Designing a nanobody against ribonuclease VapC

The target is ribonuclease VapC, the toxin component of a VapBC toxin–antitoxin system. The nanobody is modelled against a mostly helical surface with an adjoining loop.

Target sequence: MSDKVFVDTNILLYAHDLDAGDRHQRAEQVVRQLWDTGGAIISIQVLQEFYVNVTRKVADPLPPAEARRLIEAYRAWQVECPDTKAVLRASEIQERNRLSFWDSMIVATACQGGATVLLSEDLNHSQIIEGIRVENPFLH

Starting nanobody: EVKLVESGGGLVQPGGSLRLSCAASGSMLLWIATGWYRQTPGKQRDLVADIMLKMTTVYGDSVKGRFTISRDNTKNTVYLQMNSLKPEDTAVYYCYGQEFWRYAYWGQGTQVTVSS

The predicted pose of the binder on its target:
């Protein structure tokens, strides 16, 4: 049984940000390995945030056509689209875990997708939230 | 570093055909997209044809039905078959490739001139 890994937005952003130094290199390695082992789980919100950030990043923004091609490629992964049930669950998760609502939506969507691992820079490494183990790939 | 080399451009009469080739110096297997743009003086590069993952193709409106893109991953080459050429197709044609982790790579361009 392999872990089902949900990937948060910042991981994807670093993987495609050539100017992010060590974080780029580590994020690229992580995403490449997930790609080689059958893919990961992301949400439609992750893809929305990805598009906005990669096309508007001042230092070296992607042309929209290149960003669309990347989004098309990520369709090979499991793309979760939360509905109102996910919003209600996120509210309960927020209350139980004292998380921001945005972080709670990430957790709720990861649960919806059947994730066992959540890759996130912003949540505490090794924390278990709603049965999902949080991993920060940038820690030594 | 991947290099792209276009060939097959030249002068042709209206109604004629040309086949452009674009040879990549490395493997195209992991490319998420490759294709052709063209540029006339003083204008932005316009999409001519893309071929993406799962071999999905996209064509610019002005060339649809007349141009065909294909790729051969074993030869690391992209082809553009251009039929029923018109004077409006006169441009410098650029090949590009897009890897998952990198920005697009561009060739040097090849001139296509359609003239009586």
């Amino acid at each position: 049984m392999s872990d089902k890994v949900f990937v948060d937005t910042n991981i994807l952003l670093y993987a495609h940000d050539l100017d992010a130094g060590d974080r780029h290199q580590r994020a690229e390695q992580v995403v490449r390995q997930l790609w080689d082992t059958g893919g990961a789980i992301i949400s439609i919100q992750v893809l929305q945030e990805f598009y906005v950030n990669v096309t508007r990043k001042v230092a070296d923004p992607l042309p929209p056509a290149e960003a669309r091609r990347l989004i098309e490629a990520y369709r090979a992964w499991q793309v979760e689209c939360p509905d109102t049930k996910a919003v209600l669950r996120a509210s309960e998760i927020q209350e139980r875990n004292r998380l921001s609502f945005w972080d709670s939506m990430i957790v709720a969507t990861a649960c919806q997708g059947g994730a066992t691992v959540l890759l996130s820079e912003d949540l505490n490494h090794s924390q278990i939230i709603e049965g999902i183990r949080v991993e920060n790939p940038f820690l030594h | 570093e991947v290099k792209l080399v276009e060939s097959g451009g030249g002068l042709v009469q209206p109604g004629g055909s040309l086949r452009l080739s674009c040879a990549a110096s490395g493997s195209m297997l992991l490319w998420i997209a490759t294709g052709w743009y063209r540029q006339t003086p003083g204008k932005q590069r316009d999409l001519v044809a893309d071929i993406m993952l799962k071999m999905t193709t996209v064509y610019g409106d002005s060339v649809k039905g007349r141009f065909t893109i294909s790729r051969d991953n074993t030869k690391n080459t992209v082809y553009l078959q251009m039929n029923s050429l018109k004077p409006e197709d006169t441009a410098v044609y650029y090949c590009y490739g897009q890897e998952f982790w990198r920005y697009a790579y561009w060739g040097q361009g090849t001139q296509v001139t359609v003239s009586s």

Residues are numbered sequentially along each chain, without an antibody numbering scheme. The target's site includes a helix running through E66, R69 and A73, a neighbouring patch around H16, V31 and W35, and the loop from D60 to P63. All structures and effects on binding described here are computed, not measured in a laboratory. Every replacement is made in the nanobody, and each trial is built on and compared with the best design so far.

Trial 1. T56H+Y103R changes a CDR2 threonine with no steady contact and a CDR3 tyrosine that touches the target's L18 and L62 and hydrogen-bonds to D60. Predicted affinity increases, and both replacements are carried forward. H56 hydrogen-bonds to the target's E72, R103 forms salt bridges with D60 and E66, and the binder's A104 gains a backbone hydrogen bond to E66. A positive charge plausibly suits this acidic patch, although either replacement could be responsible.

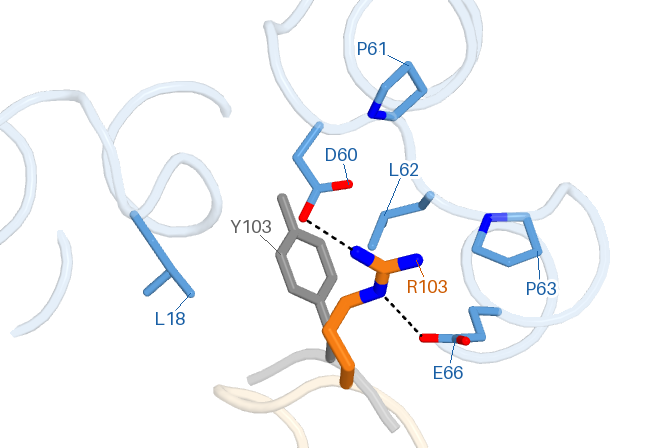
Y103R near the target's D60, L62 and E66, with the old side chain gray, the new one orange and target residues blue. Each close-up shows one of several predicted models, with close polar atoms joined by dashes; the description keeps to bonds found in a majority of the models.

Trial 2. R103S+A104R alters the arginine bridging the target's D60 and E66 and the alanine resting against E66. The pair is predicted to weaken binding greatly and is dropped. No reliable pose emerges, so any explanation is tentative: serine cannot form those salt bridges, and an arginine one position along may not fit.

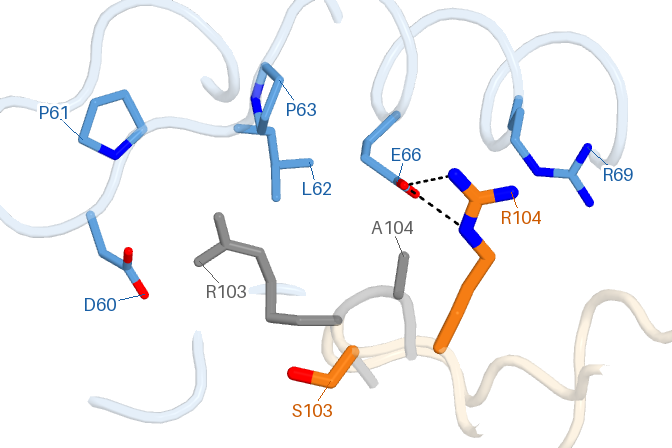
R103S+A104R with the target's D60, L62, E66 and R69.

Trial 3. L30S+Y96S replaces a CDR1 leucine that has no lasting contact and a CDR3 tyrosine lying against the target's R69. This variant outperforms in silico and becomes the best design so far. S30 stays out of contact, while S96 hydrogen-bonds to R69, including through backbone. The binder's M52 and V58 gain contacts with the target's A73 and E72, respectively, although Y37 loses its hydrogen bond to R69. A small polar residue may accommodate R69 better, but neither replacement is tested alone.

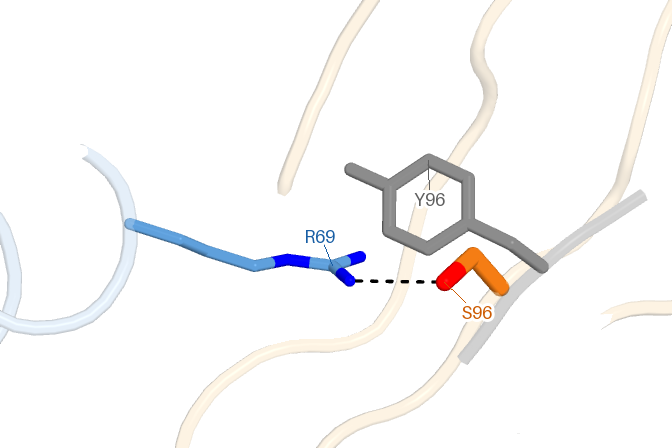
Y96S beside the target's R69.

Trial 4. R102L changes a CDR3 arginine that makes no consistent contact. Predicted affinity is essentially unchanged, so R102 stays. The leucine reaches the target's L18, but this added hydrophobic contact apparently brings little net benefit.

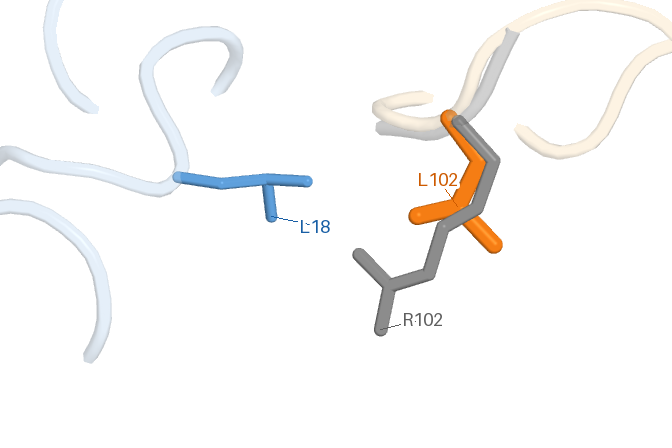
R102L beside the target's L18.

Trial 5. V58T+R103Y replaces the CDR2 valine touching the target's E72 and the arginine paired with D60 and E66. Predicted affinity decreases sharply, and neither replacement is kept. The variant cannot be placed with confidence. Losing the charge at 103 is a plausible cause, though tyrosine had a defined pose in the starting design, so T58 may also matter.

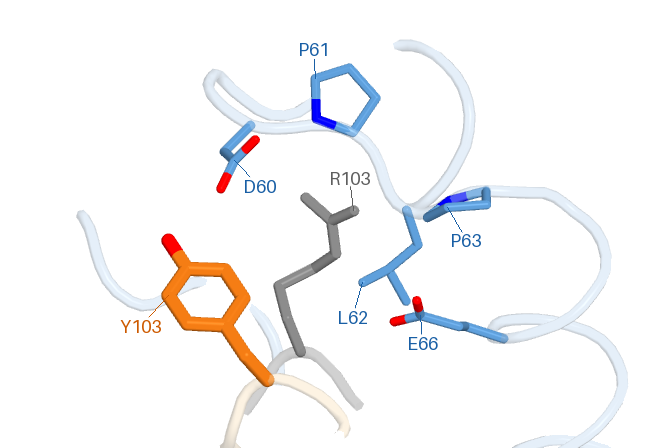
R103Y laid onto the earlier design's pose, with the target's D60, L62 and E66.

Trial 6. D50N+G97S changes the CDR2 aspartate that forms a salt bridge with the target's R69 and a CDR3 glycine that only grazes it. The pair is expected to reduce affinity and is set aside. N50 makes a hydrogen bond in place of the salt bridge, S97 remains marginal, and the binder's S96 loses its backbone hydrogen bond to R69. Neutralizing the partner of R69 probably costs something, though S97 may contribute.

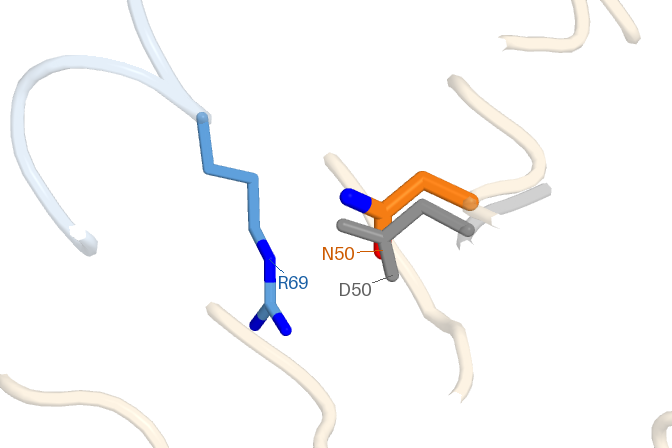
D50N beside the target's R69.

Trial 7. A33M+M52K alters a CDR1 alanine against the target's R69 and a CDR2 methionine against E72 and A73. The variant underperforms badly in silico and is discarded. With no dependable pose, the cause is uncertain. Methionine may crowd R69, or lysine may bring an unwelcome positive charge near it.

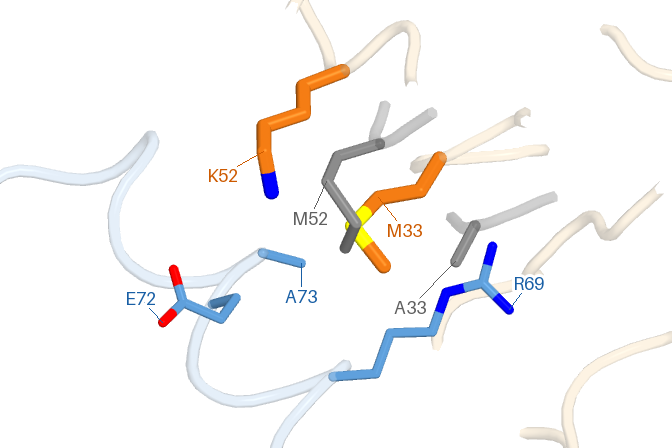
A33M+M52K with the target's R69, E72 and A73.

Trial 8. V58T+A104V changes the valine beside the target's E72 and the alanine whose backbone hydrogen-bonds to E66. A large decrease in predicted affinity leaves the best design so far unchanged. The pose is again uncertain. A branched side chain may fit poorly at 104, but T58 also appears in trial 5 and remains a suspect.

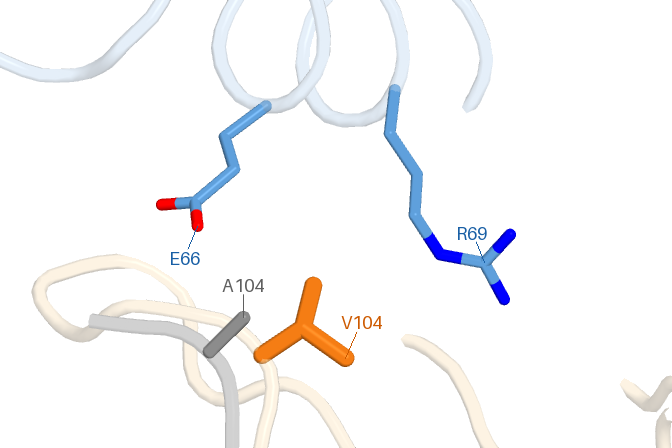
A104V with the target's E66 and R69.

Trial 9. A33Q+G97I enlarges the alanine that touches the target's R69 and the glycine that brushes it. This is expected to reduce affinity severely and is not retained. No trustworthy pose is available, but extra bulk may obstruct the space around R69 or disturb the nanobody itself.

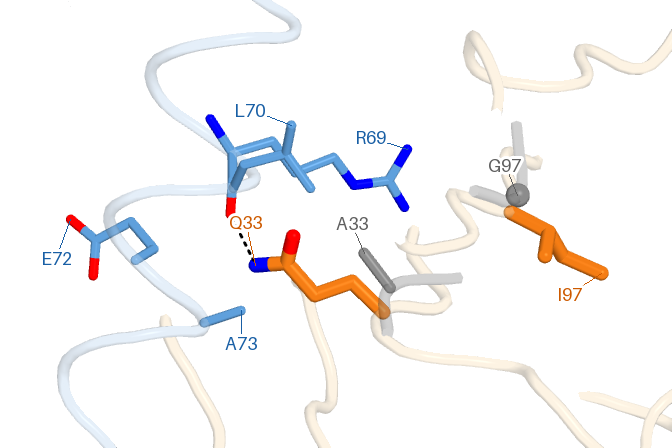
A33Q+G97I with the target's R69, L70, E72 and A73.

Trial 10. D50S+W101Y replaces the aspartate paired with the target's R69 and a CDR3 tryptophan that contacts A15, H16, V31 and R32 and hydrogen-bonds to E28. Predicted affinity decreases steeply, so both original residues stay. The model finds no convincing pose. As in trial 6, the charge at 50 is lost, but the tyrosine's share of the effect is unknown.

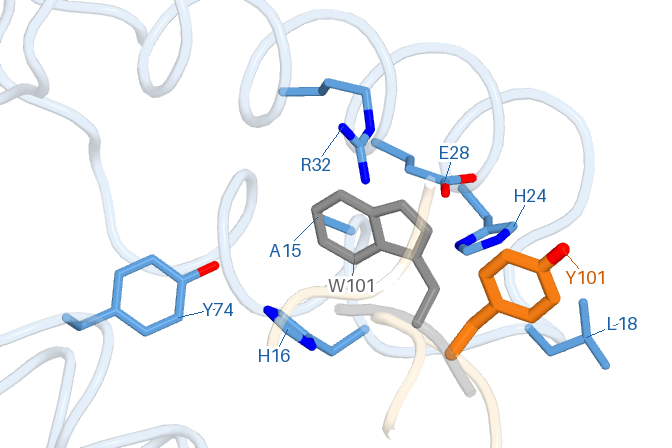
W101Y with the target's A15, H16, E28 and R32.

Trial 11. F100Y+A104T changes the alanine at the target's E66 and a CDR3 phenylalanine that touches W35 and Y74 and makes a backbone hydrogen bond to H16. The pair is predicted to weaken binding substantially and is dropped. Y100 retains only the W35 contact. T104 hydrogen-bonds to E66, but the binder's R103 loses its salt bridges. The added hydroxyl at 100 may suit the hydrophobic patch poorly, and extra bulk at 104 may displace R103.

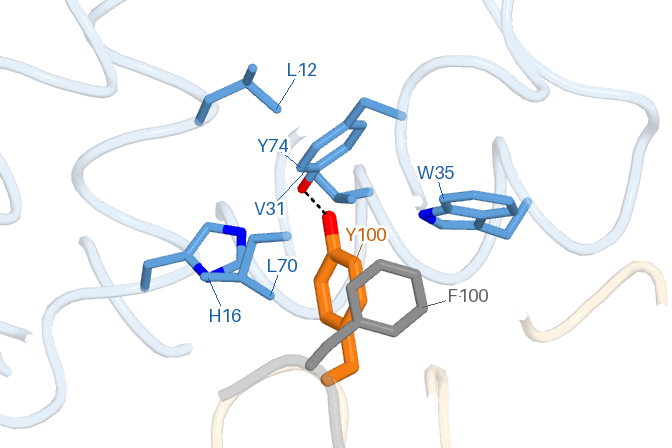
F100Y with the target's H16, V31, W35 and Y74.

Trial 12. W101L replaces only the tryptophan lying among the target's A15, H16, E28, V31 and R32. Predicted affinity increases greatly, making this the best design so far. Leucine keeps those neighbours without the hydrogen bond to E28. The binder's Y37 regains its hydrogen bond to R69, I32 shifts from L70 and A73 to W35, and F100 loses its backbone bond to H16. A compact hydrophobic side chain probably lets the whole interface settle better.

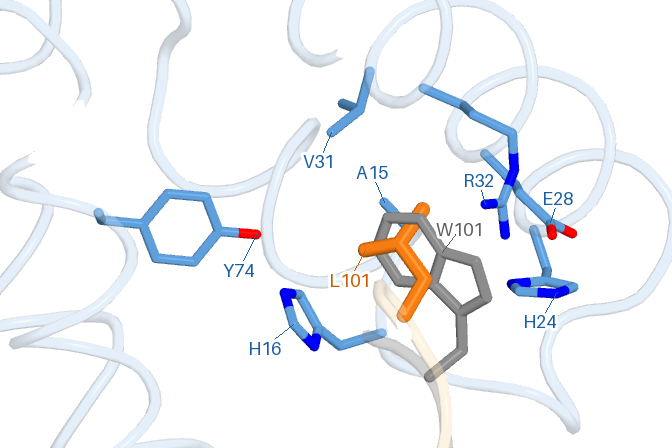
W101L with the target's A15, H16, E28, V31 and R32.

Trial 13. I32M+V58Y changes the CDR1 isoleucine touching the target's W35 and the valine touching E72. The variant markedly underperforms in silico and is not kept. M32 additionally reaches L70 and A73, and Y58 stays against E72. However, the binder's Y37 loses its bond to R69, F100 leaves Y74, and L101 leaves R32. The new side chains may shift the nanobody out of its better fit.

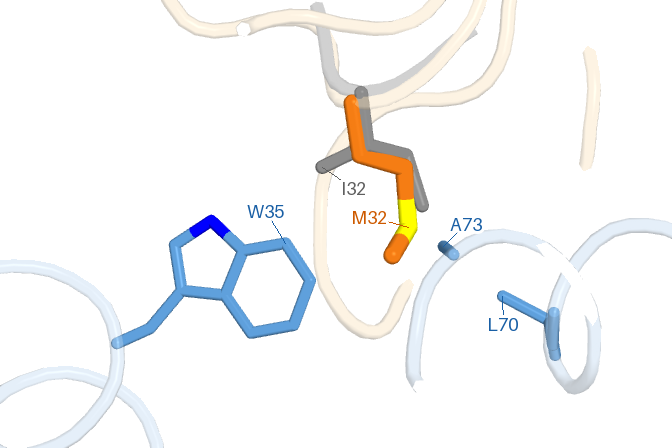
I32M with the target's W35, L70 and A73.

Trial 14. A33G+R103M alters the alanine against the target's R69 and the arginine that bridges D60 and E66 while touching L62. The pair is expected to reduce affinity considerably and is discarded. M103 keeps only the L62 contact, G33 scarcely reaches R69, and the binder's Y37 loses its hydrogen bond. Hydrophobic contact seems a poor substitute for charge at 103, though losing the methyl group at 33 may also hurt.

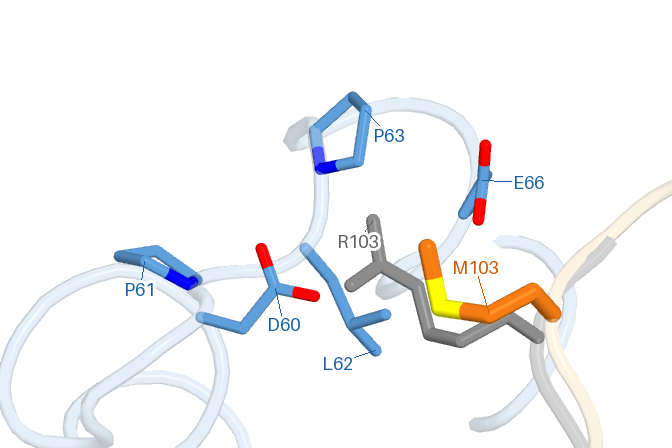
R103M with the target's D60, L62 and E66.

Trial 15. F100M replaces the phenylalanine that now contacts the target's V31, R32, W35 and Y74, with a backbone hydrogen bond to R32. Predicted affinity decreases strongly, so F100 stays. Methionine keeps W35 and Y74 but loses V31 and R32, and contacts gained elsewhere do not compensate. Together with trial 11, this suggests that the patch prefers a rigid, nonpolar ring.

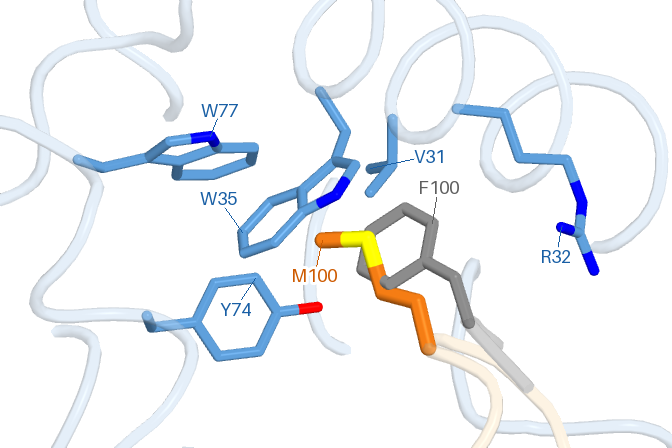
F100M with the target's V31, R32, W35 and Y74.

The best design overall comes from trial 12 and carries L30S+T56H+Y96S+W101L+Y103R. It has a confidently modelled interface and far outperforms the starting nanobody in silico.

Final nanobody: EVKLVESGGGLVQPGGSLRLSCAASGSMLSWIATGWYRQTPGKQRDLVADIMLKMHTVYGDSVKGRFTISRDNTKNTVYLQMNSLKPEDTAVYYCSGQEFLRRAYWGQGTQVTVSS

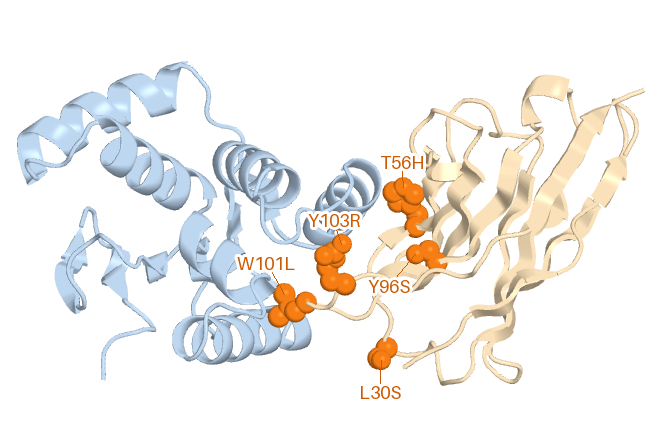
The final complex, with the target pale blue, the binder pale orange and side chains that differ from the start as orange spheres.

The predictions favor a binder that satisfies three parts of this target. Around the target's R69, they favor an acidic residue at binder position 50, hydrogen-bonding partners such as Y37 and S96, and small neighbours, A33 and G97. At the patch formed by the target's H16, V31, W35 and Y74, they favor phenylalanine at 100 beside a compact leucine at 101, the two preferences supported by single replacements. At the target's D60 and E66, they favor arginine at 103 followed by alanine.

On the less certain evidence of paired replacements, the predictions argue against removing the charges at 50 or 103, enlarging 33, 97 or 104, and disturbing the hydrophobic I32, M52 and V58. Adding a contact does not by itself improve predicted affinity, especially when established ones are lost.